The target here is a bacterial cytoplasmic protein, possibly just one domain of it. The binder is a nanobody, a single antibody domain that reaches its partner mostly through three loops, CDR1 to CDR3. Residues are numbered sequentially along each chain shown, not by an antibody scheme.

Target sequence: MKQKLLFLVFTDDACRQNHAFMYALECHALGHKVRLILEGPATACLNRLAEGGNFSQLFKRAKDSGLLEGACKTASGGCSTNEKDRDVAKIAGKEGLRLISDLDGHAGIGRFVESGYQIMIF
Starting nanobody: QVQLQESGGGLVQAGGSLRLSCAASGTISKLYIMGWYRQAPGKEREFVATITRAGNANYADSVKGRFTISRDNAKNTVYLQMNSLKPEDTAVYYCAVLDIYSIDSSGSRDYWGQGTQVTVSS

The two are predicted to dock like this:
Amino acid sequence: MKQKLLFLVFTDDACRQNHAFMYALECHALGHKVRLILEGPATACLNRLAEGGNFSQLFKRAKDSGLLEGACKTASGGCSTNEKDRDVAKIAGKEGLRLISDLDGHAGIGRFVESGYQIMIF
Amino acid sequence: QVQLQESGGGLVQAGGSLRLSCAASGTISKLYIMGWYRQAPGKEREFVATITRAGNANYADSVKGRFTISRDNAKNTVYLQMNSLKPEDTAVYYCAVLDIYSIDSSGSRDYWGQGTQVTVSS
């Protein structure tokens, strides 16, 4: 049965971040409708893209598959006036990753709940 | 081991159409993603389209509405229908088989074709 899945990634743990992307890609390959949002400390995973390892490949796969809904704007430092806090938001912009702020600066999930998405939190 | 054979490239006038085919032979898991990438002279290879075995497709913004990716799972063949072609679509087009499950264990095991030239004249 085809499902709609939203992967909401909060964890700052690299292993759990990798697995969230792996599971999102697996479900996508199986035919489910999948979206992924980076929230809270997980937005810092964008700093790992420069390393060029397994995570950067998972990220590119997810991007080329159209799974990346975006990242929370506030968590990415996109609302900060402090230049140092905006490094993650800069990387998101370079990668074409949307900074989502539709819930008072944060990424809301209500539109997914109303559309019948099951929410997978990591 | 997977072998890829592209066909269908050629010279076409702007506004014209071409259909690329790519047949994959060898052992392919059910969870591979197939896709098309392109490389123009002096530029990096860029994403064009991906499709899962279940038919979930994604497109680069520059080709949305003009290109359609499809696949025949019985023949392990992916197609790219290219309509309303523009001179900026001129590139070598590469078929890819993208392995989701091998990324974590030993790095990416993507398979690439040798490419087929598409030339769009003004």

In the starting model, the nanobody sits against helical parts of the target and the loops beside them. From CDR1, L31 rests on target residues A29 and L30. From CDR2, T52 and N56 cover H28 and its neighbors, while the side chains of T50 and N58 hydrogen-bond to the backbone of target D64. Framework residues Y37 and F47 also meet D64. From CDR3, I100 touches L25, I103 sits on N54 and L58, L98 lies on R61, and D110 forms a salt bridge with that same arginine.

The structures are computed, and so are the outcomes: each one reflects how a prediction model scored the interface, and no experiment has confirmed any of them. Each candidate below was built on the incumbent, the best design up to that point.

## Candidate 1: I100->L and D104->S

Both changes fell in CDR3. I100 nestled against target L25, while D104 only grazed N18, M22 and N54. Together the changes were predicted to stabilize the complex with the target, by a plain margin, so both were carried forward. L100 kept the contact with L25, and S104 made no lasting contact at all. Nothing in these contacts accounts for the gain, and the pair can't be split to say which change mattered.

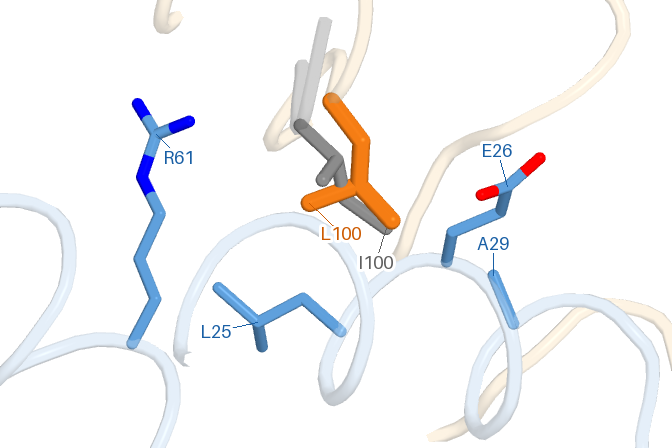
I100->L near target residues L25, E26, A29 and R61, with the old side chain in gray, the new one in orange and the target in blue. In every panel, a dashed line is a polar contact in that particular model; the discussion ignores those that don't recur across predictions.

## Candidate 2: L31->V and S106->H

L31, in CDR1, lay against target residues E26 and L30. S106, in CDR3, made only a glancing contact with N54. Applied to this binder, the pair was predicted to be detrimental to binding the target, and the incumbent stayed. V31 lost its contacts, H106 still only brushed N54, and the whole binder settled in a different pose. Valine is shorter than leucine and may not reach far enough, though the shifted pose makes any single cause uncertain.

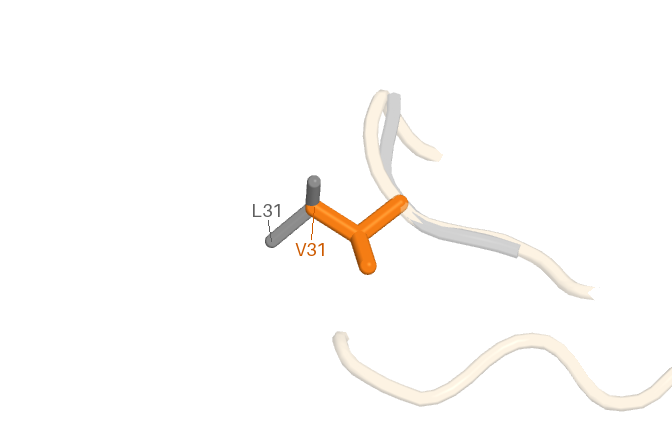
L31->V, with the old binder laid onto the new pose; no target residue is close enough to be drawn.

## Candidate 3: T52->V and L100->I

T52, in CDR2, sat on target residues H28 and A29. L100, in CDR3, was the leucine brought in earlier, resting on L25; this change restored the original isoleucine. The complex carrying both was likely tighter than the incumbent's, according to the model, and it became the new incumbent. V52 held the same two contacts, and I100 touched E26 as well as L25. Swapping a polar threonine for a greasy valine may suit the contact with A29, but the two changes came as a pair.

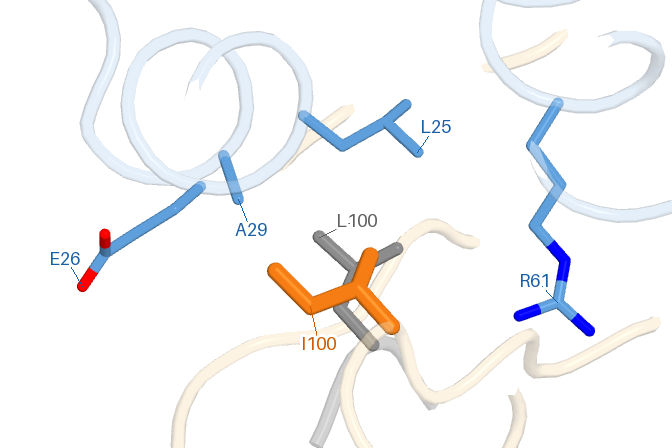
L100->I near target residues L25, E26, A29 and R61.

## Candidate 4: N58->R and S104->Y

N58, at the end of CDR2, hydrogen-bonded through its side chain to the backbone of target D64 and rested on S65 and G66. S104 in CDR3 had no steady partner. The model rendered this binder much less sticky toward the target, so neither change was kept. R58 bonded to the backbone of K63 instead of D64, and Y104 gained a contact with M22. Arginine is much larger than asparagine, which may have disturbed a snug spot; the new tyrosine contact didn't make up for the loss.

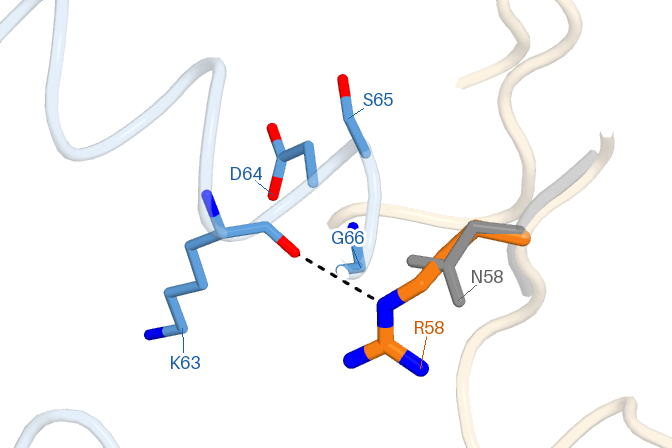
N58->R near target residues K63, D64, S65 and G66.

## Candidate 5: L31->R and D110->Q

L31 packed against target L30, and D110, late in CDR3, held its salt bridge with R61. In the presence of both changes, predicted binding appeared diminished, and the incumbent stood. R31 did form a new salt bridge with target E26 and still touched L30. Q110, however, merely skimmed Q57 and R61, and the backbone hydrogen bond from D99 to R61 vanished too. Glutamine is uncharged and can't pair with arginine as aspartate does, which may explain the drop, though L31->R could have contributed.

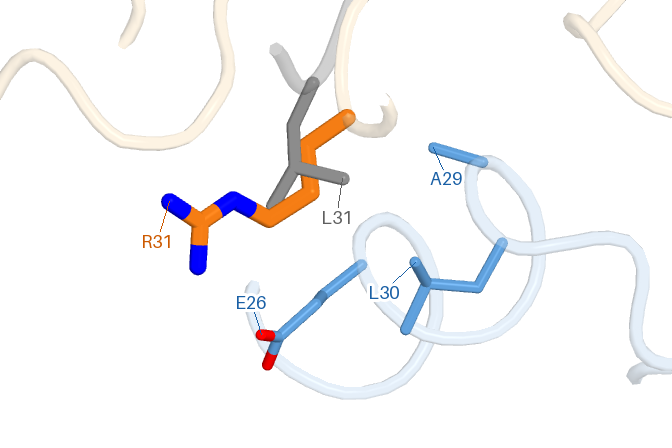
L31->R near target residues E26, A29 and L30.

## Candidate 6: N58->L and L98->V

N58 again supplied the hydrogen bond to the backbone of D64, while L98, early in CDR3, lay on R61. When the pair was introduced, the modelled complex was far weaker, and both changes were dropped. L58 still covered D64, S65 and G66 but had no polar group to bond with. V98 stayed on R61. Elsewhere, S108 gained a hydrogen bond to R61, while N56 lost its contact with G31 and D99 its backbone bond to R61. The missing bond at position 58 is a plausible reason, but not an isolated one.

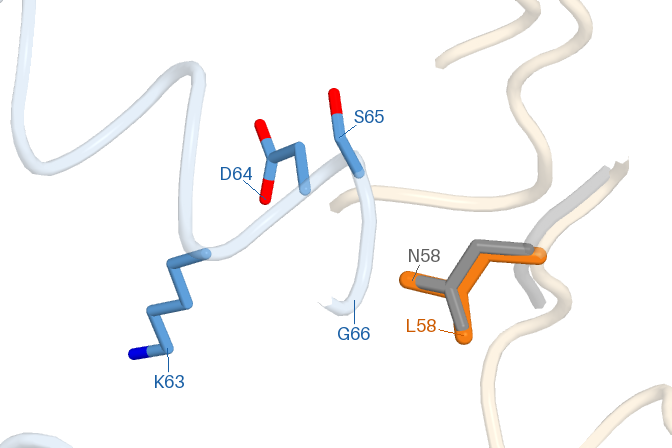
N58->L near target residues K63, D64, S65 and G66.

## Candidate 7: A54->K and N58->Q

Both changes were in CDR2. A54 scarcely met target residues K2, L30 and G31, while N58 made its usual bond to the D64 backbone and leaned on S65 and G66. This pair was predicted to destabilize the complex with the target, so the incumbent remained. K54 gained a contact with G31. Q58 kept S65 and G66 but lost the hydrogen bond. Glutamine carries the same amide group on a longer chain, so length may matter here as well as polarity.

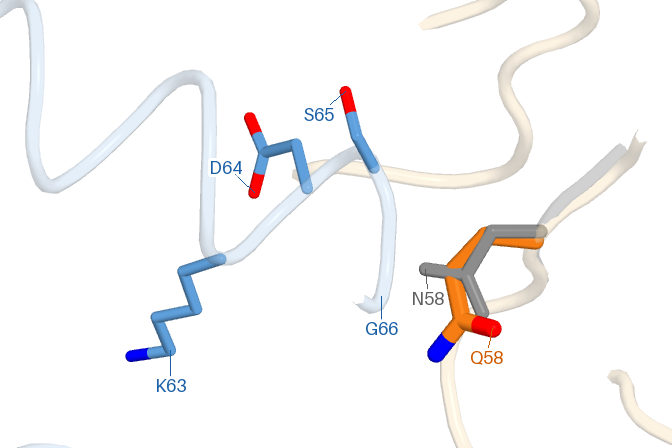
N58->Q near target residues K63, D64, S65 and G66.

## Candidate 8: Y101->S and S102->P

These neighbors lie in the middle of CDR3. Y101 had a faint contact with target E26, and S102 an equally faint one with R61. Applied to this binder, the pair was predicted to be neutral for binding the target, and the incumbent was kept. S101 touched nothing steadily, while P102 found M22. A small contact gained for two weak ones lost would fit a result this flat.

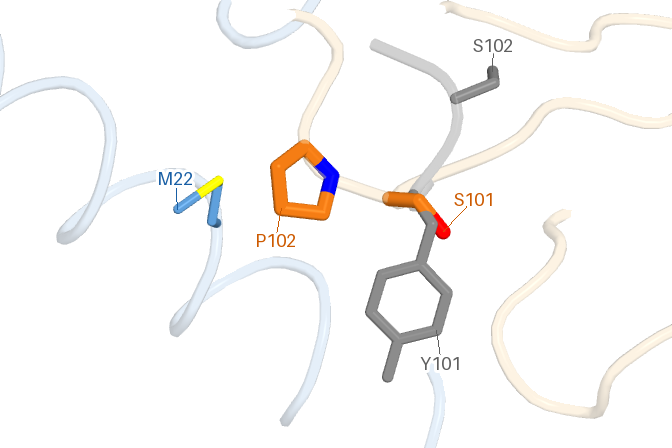
Y101->S and S102->P near target residue M22, with the old binder laid onto the new pose.

## Candidate 9: I103->L and D110->H

Both changes were in CDR3. I103 made a hydrogen bond from its own backbone to target N54, and D110 held the salt bridge with R61. The complex bearing both was likely much looser than the incumbent's, by the model's estimate, and neither change went forward. L103 rested on L58, but H110 only skirted Q57 and R61. Histidine brings no negative charge to set against the arginine, a likely reason for some of the loss, though this candidate alone can't separate the two changes.

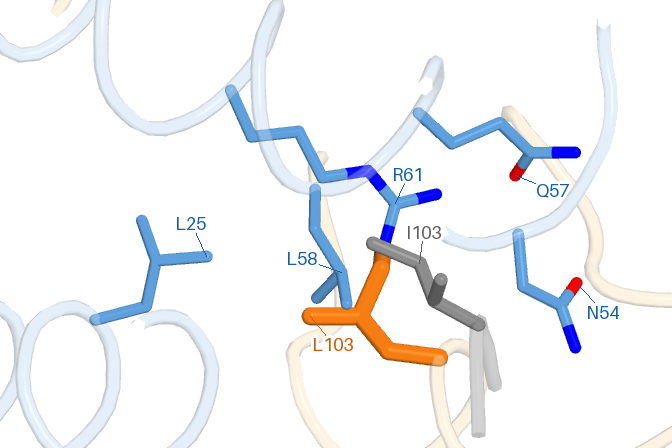
I103->L near target residues L25, N54, Q57, L58 and R61.

## Candidate 10: Y32->V and I103->L

Y32, in CDR1, had no steady contact with the target. I103 was the residue whose backbone bonded to N54. In the model, this pair made the binder no more or less sticky toward the target, and the incumbent stayed. V32 was as detached as the tyrosine, and L103 packed on N54 and L58. Isoleucine and leucine are similar in size and greasiness, so the swap looks tolerable. That makes D110->H the likelier source of the previous candidate's steep loss.

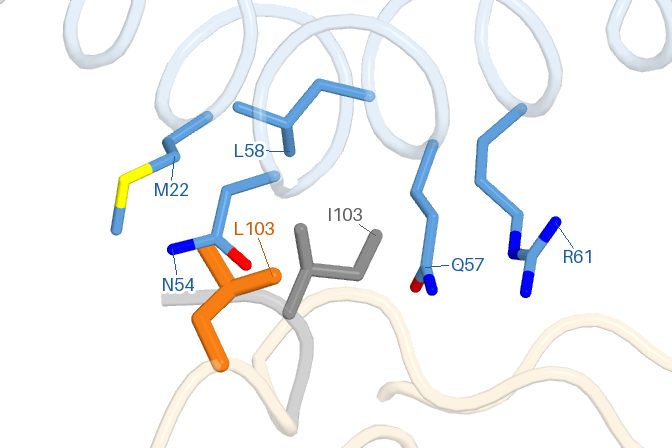
I103->L near target residues M22, N54, Q57, L58 and R61.

## Candidate 11: T50->V and N58->D

These two CDR2 residues both hydrogen-bonded through their side chains to the backbone of target D64; T50 also packed on D64, and N58 on S65 and G66. With both changed, predicted binding appeared severely diminished, and the incumbent held. The model no longer settled on a trustworthy pose, so there are no new contacts to read. Valine can't make T50's side-chain bond, and an aspartate at 58 puts a negative charge near the acidic D64. Either could have hurt.

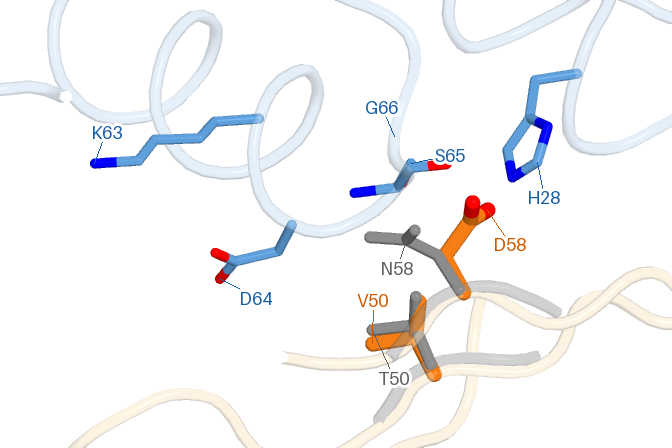
T50->V and N58->D near target residues H28, K63, D64, S65 and G66, with the variant laid onto the earlier design's pose.

## Candidate 12: L31->H and V52->T

L31 rested on target L30, and V52, the valine carried in the incumbent, on H28 and A29. When the pair was introduced, the modelled complex was far weaker, so leucine and valine stayed. H31 had only loose contact with E26, A29 and L30. T52 kept both of its partners, yet T50 no longer packed on D64, nor N56 on G31. Histidine is more polar than leucine and probably suits the greasy L30 less well, but the restored threonine may share the blame.

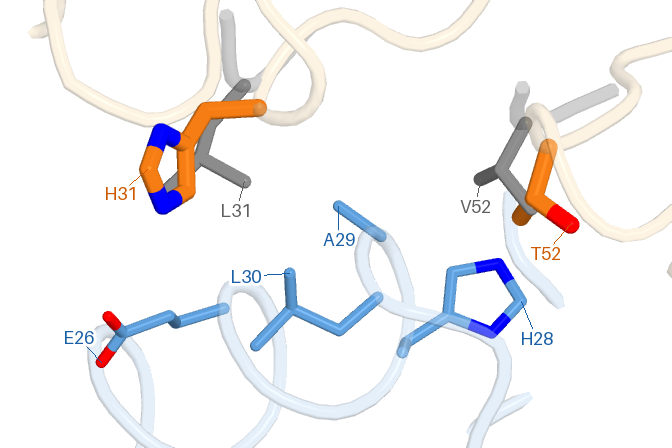
L31->H and V52->T near target residues E26, H28, A29 and L30.

## Candidate 13: L31->F and Y32->M

This pair sat side by side in CDR1: L31 on target L30, and Y32 without a steady contact. The two changes were predicted to leave the complex with the target essentially unchanged, and the incumbent was retained. F31 packed on L30 just as leucine had, and M32 remained unattached. Phenylalanine is also large and greasy, which would explain why it could stand in for leucine.

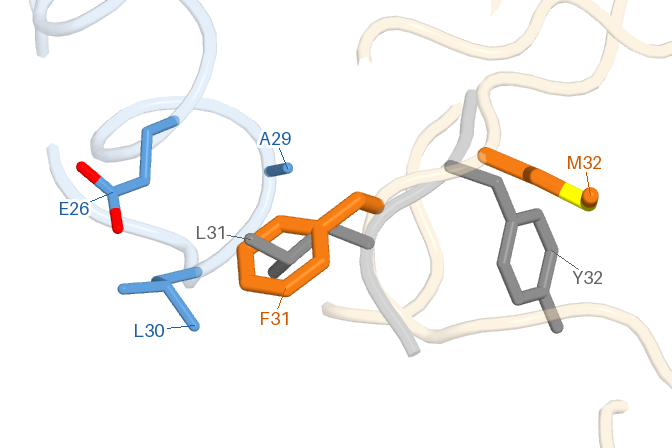
L31->F and Y32->M near target residues E26, A29 and L30.

## Candidate 14: D99->N and D110->W

Both CDR3 residues met target R61: D99 through a hydrogen bond from its backbone, D110 through the salt bridge. Applied to this binder, the pair was predicted to be strongly detrimental to binding the target, and both aspartates were kept. Again the model gave no pose firm enough to show new contacts. Tryptophan is bulky and has no charge to offer the arginine, so losing the salt bridge is a reasonable suspect, though D99->N was changed at the same time.

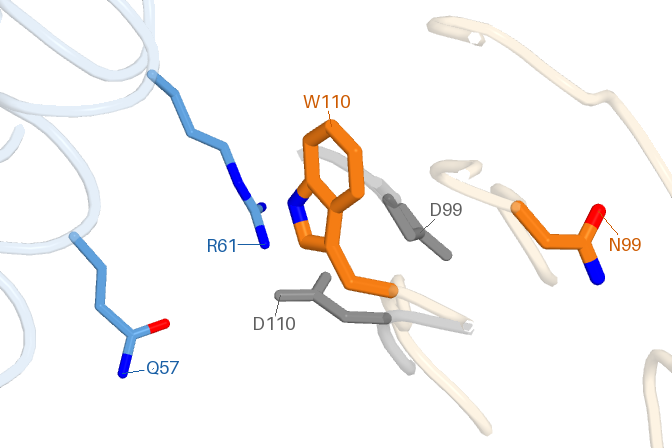
D99->N and D110->W near target residues Q57 and R61, with the variant laid onto the earlier design's pose.

## Candidate 15: K30->R and L98->F

K30, in CDR1, had no steady contact with the target, while L98 lay on R61. The complex bearing both changes was likely tighter than the incumbent's, the model suggested, and both were adopted. R30 stayed free of the target, and F98 still covered R61. L31 regained A29, while the backbone bond from D99 to R61 was lost. A broad aromatic ring can pack well on an arginine side chain, which may favor F98, though K30->R was never tested separately.

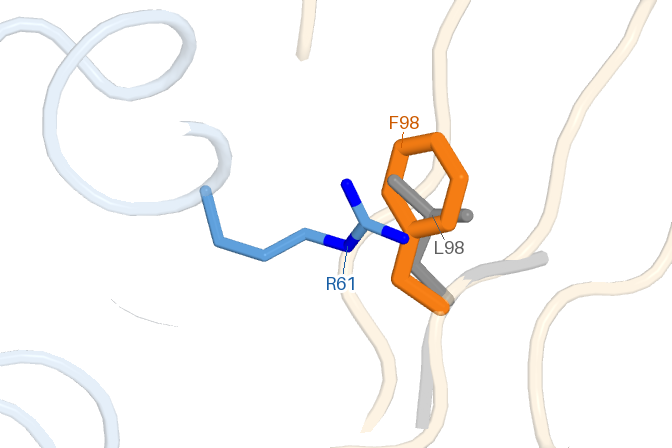
L98->F near target residue R61.

## The final design

That last candidate is the best of the series, and it is predicted to be far better than the starting design. It differs from the start by K30->R, T52->V, L98->F and D104->S; position 100 is isoleucine again.

Final nanobody: QVQLQESGGGLVQAGGSLRLSCAASGTISRLYIMGWYRQAPGKEREFVATIVRAGNANYADSVKGRFTISRDNAKNTVYLQMNSLKPEDTAVYYCAVFDIYSISSSGSRDYWGQGTQVTVSS

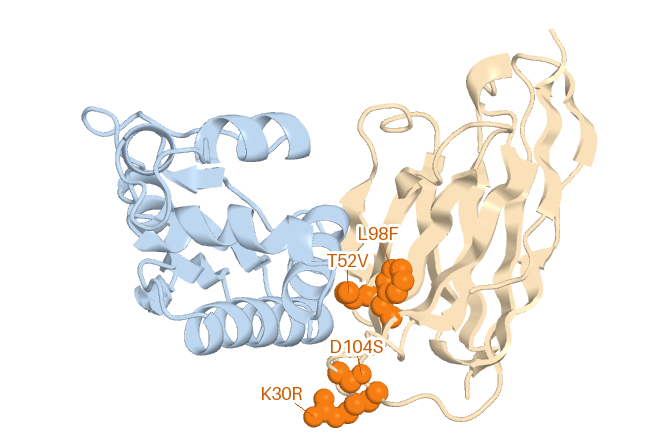
The whole final complex, with the target in pale blue, the binder in pale orange and the side chains that differ from the start as orange spheres.

## What this target wants from a binder

The predictions favor a binder that is greasy at one end of the site and precisely polar at the other. Near target residues A29 and L30, position 31 wants a large greasy side chain: leucine served, phenylalanine matched it, and candidates with valine, arginine or histidine there all fell behind. Valine at 52 looks preferable to threonine over H28 and A29, though it was always tested alongside another change. Position 100 accepts isoleucine or leucine against L25.

Around target D64, the advice is to keep N58. Arginine, leucine, glutamine and aspartate all appeared in losing pairs, and none kept the side-chain hydrogen bond to the D64 backbone in a trusted pose. T50 makes a similar bond and is best left alone, although its one replacement was tested together with a change at 58.

At target R61, a negative charge at position 110 looks valuable: glutamine, histidine and tryptophan all came with losses. A phenylalanine at 98 is a promising cover for the same arginine. The backbone bond from D99 seems dispensable, since the final design lacks it. Position 103 tolerates leucine or isoleucine.

What to avoid, then, is trading away the D64 bond or the R61 salt bridge for new contacts elsewhere. In these predictions, an extra contact with M22, G31 or even E26 never made up for such a loss.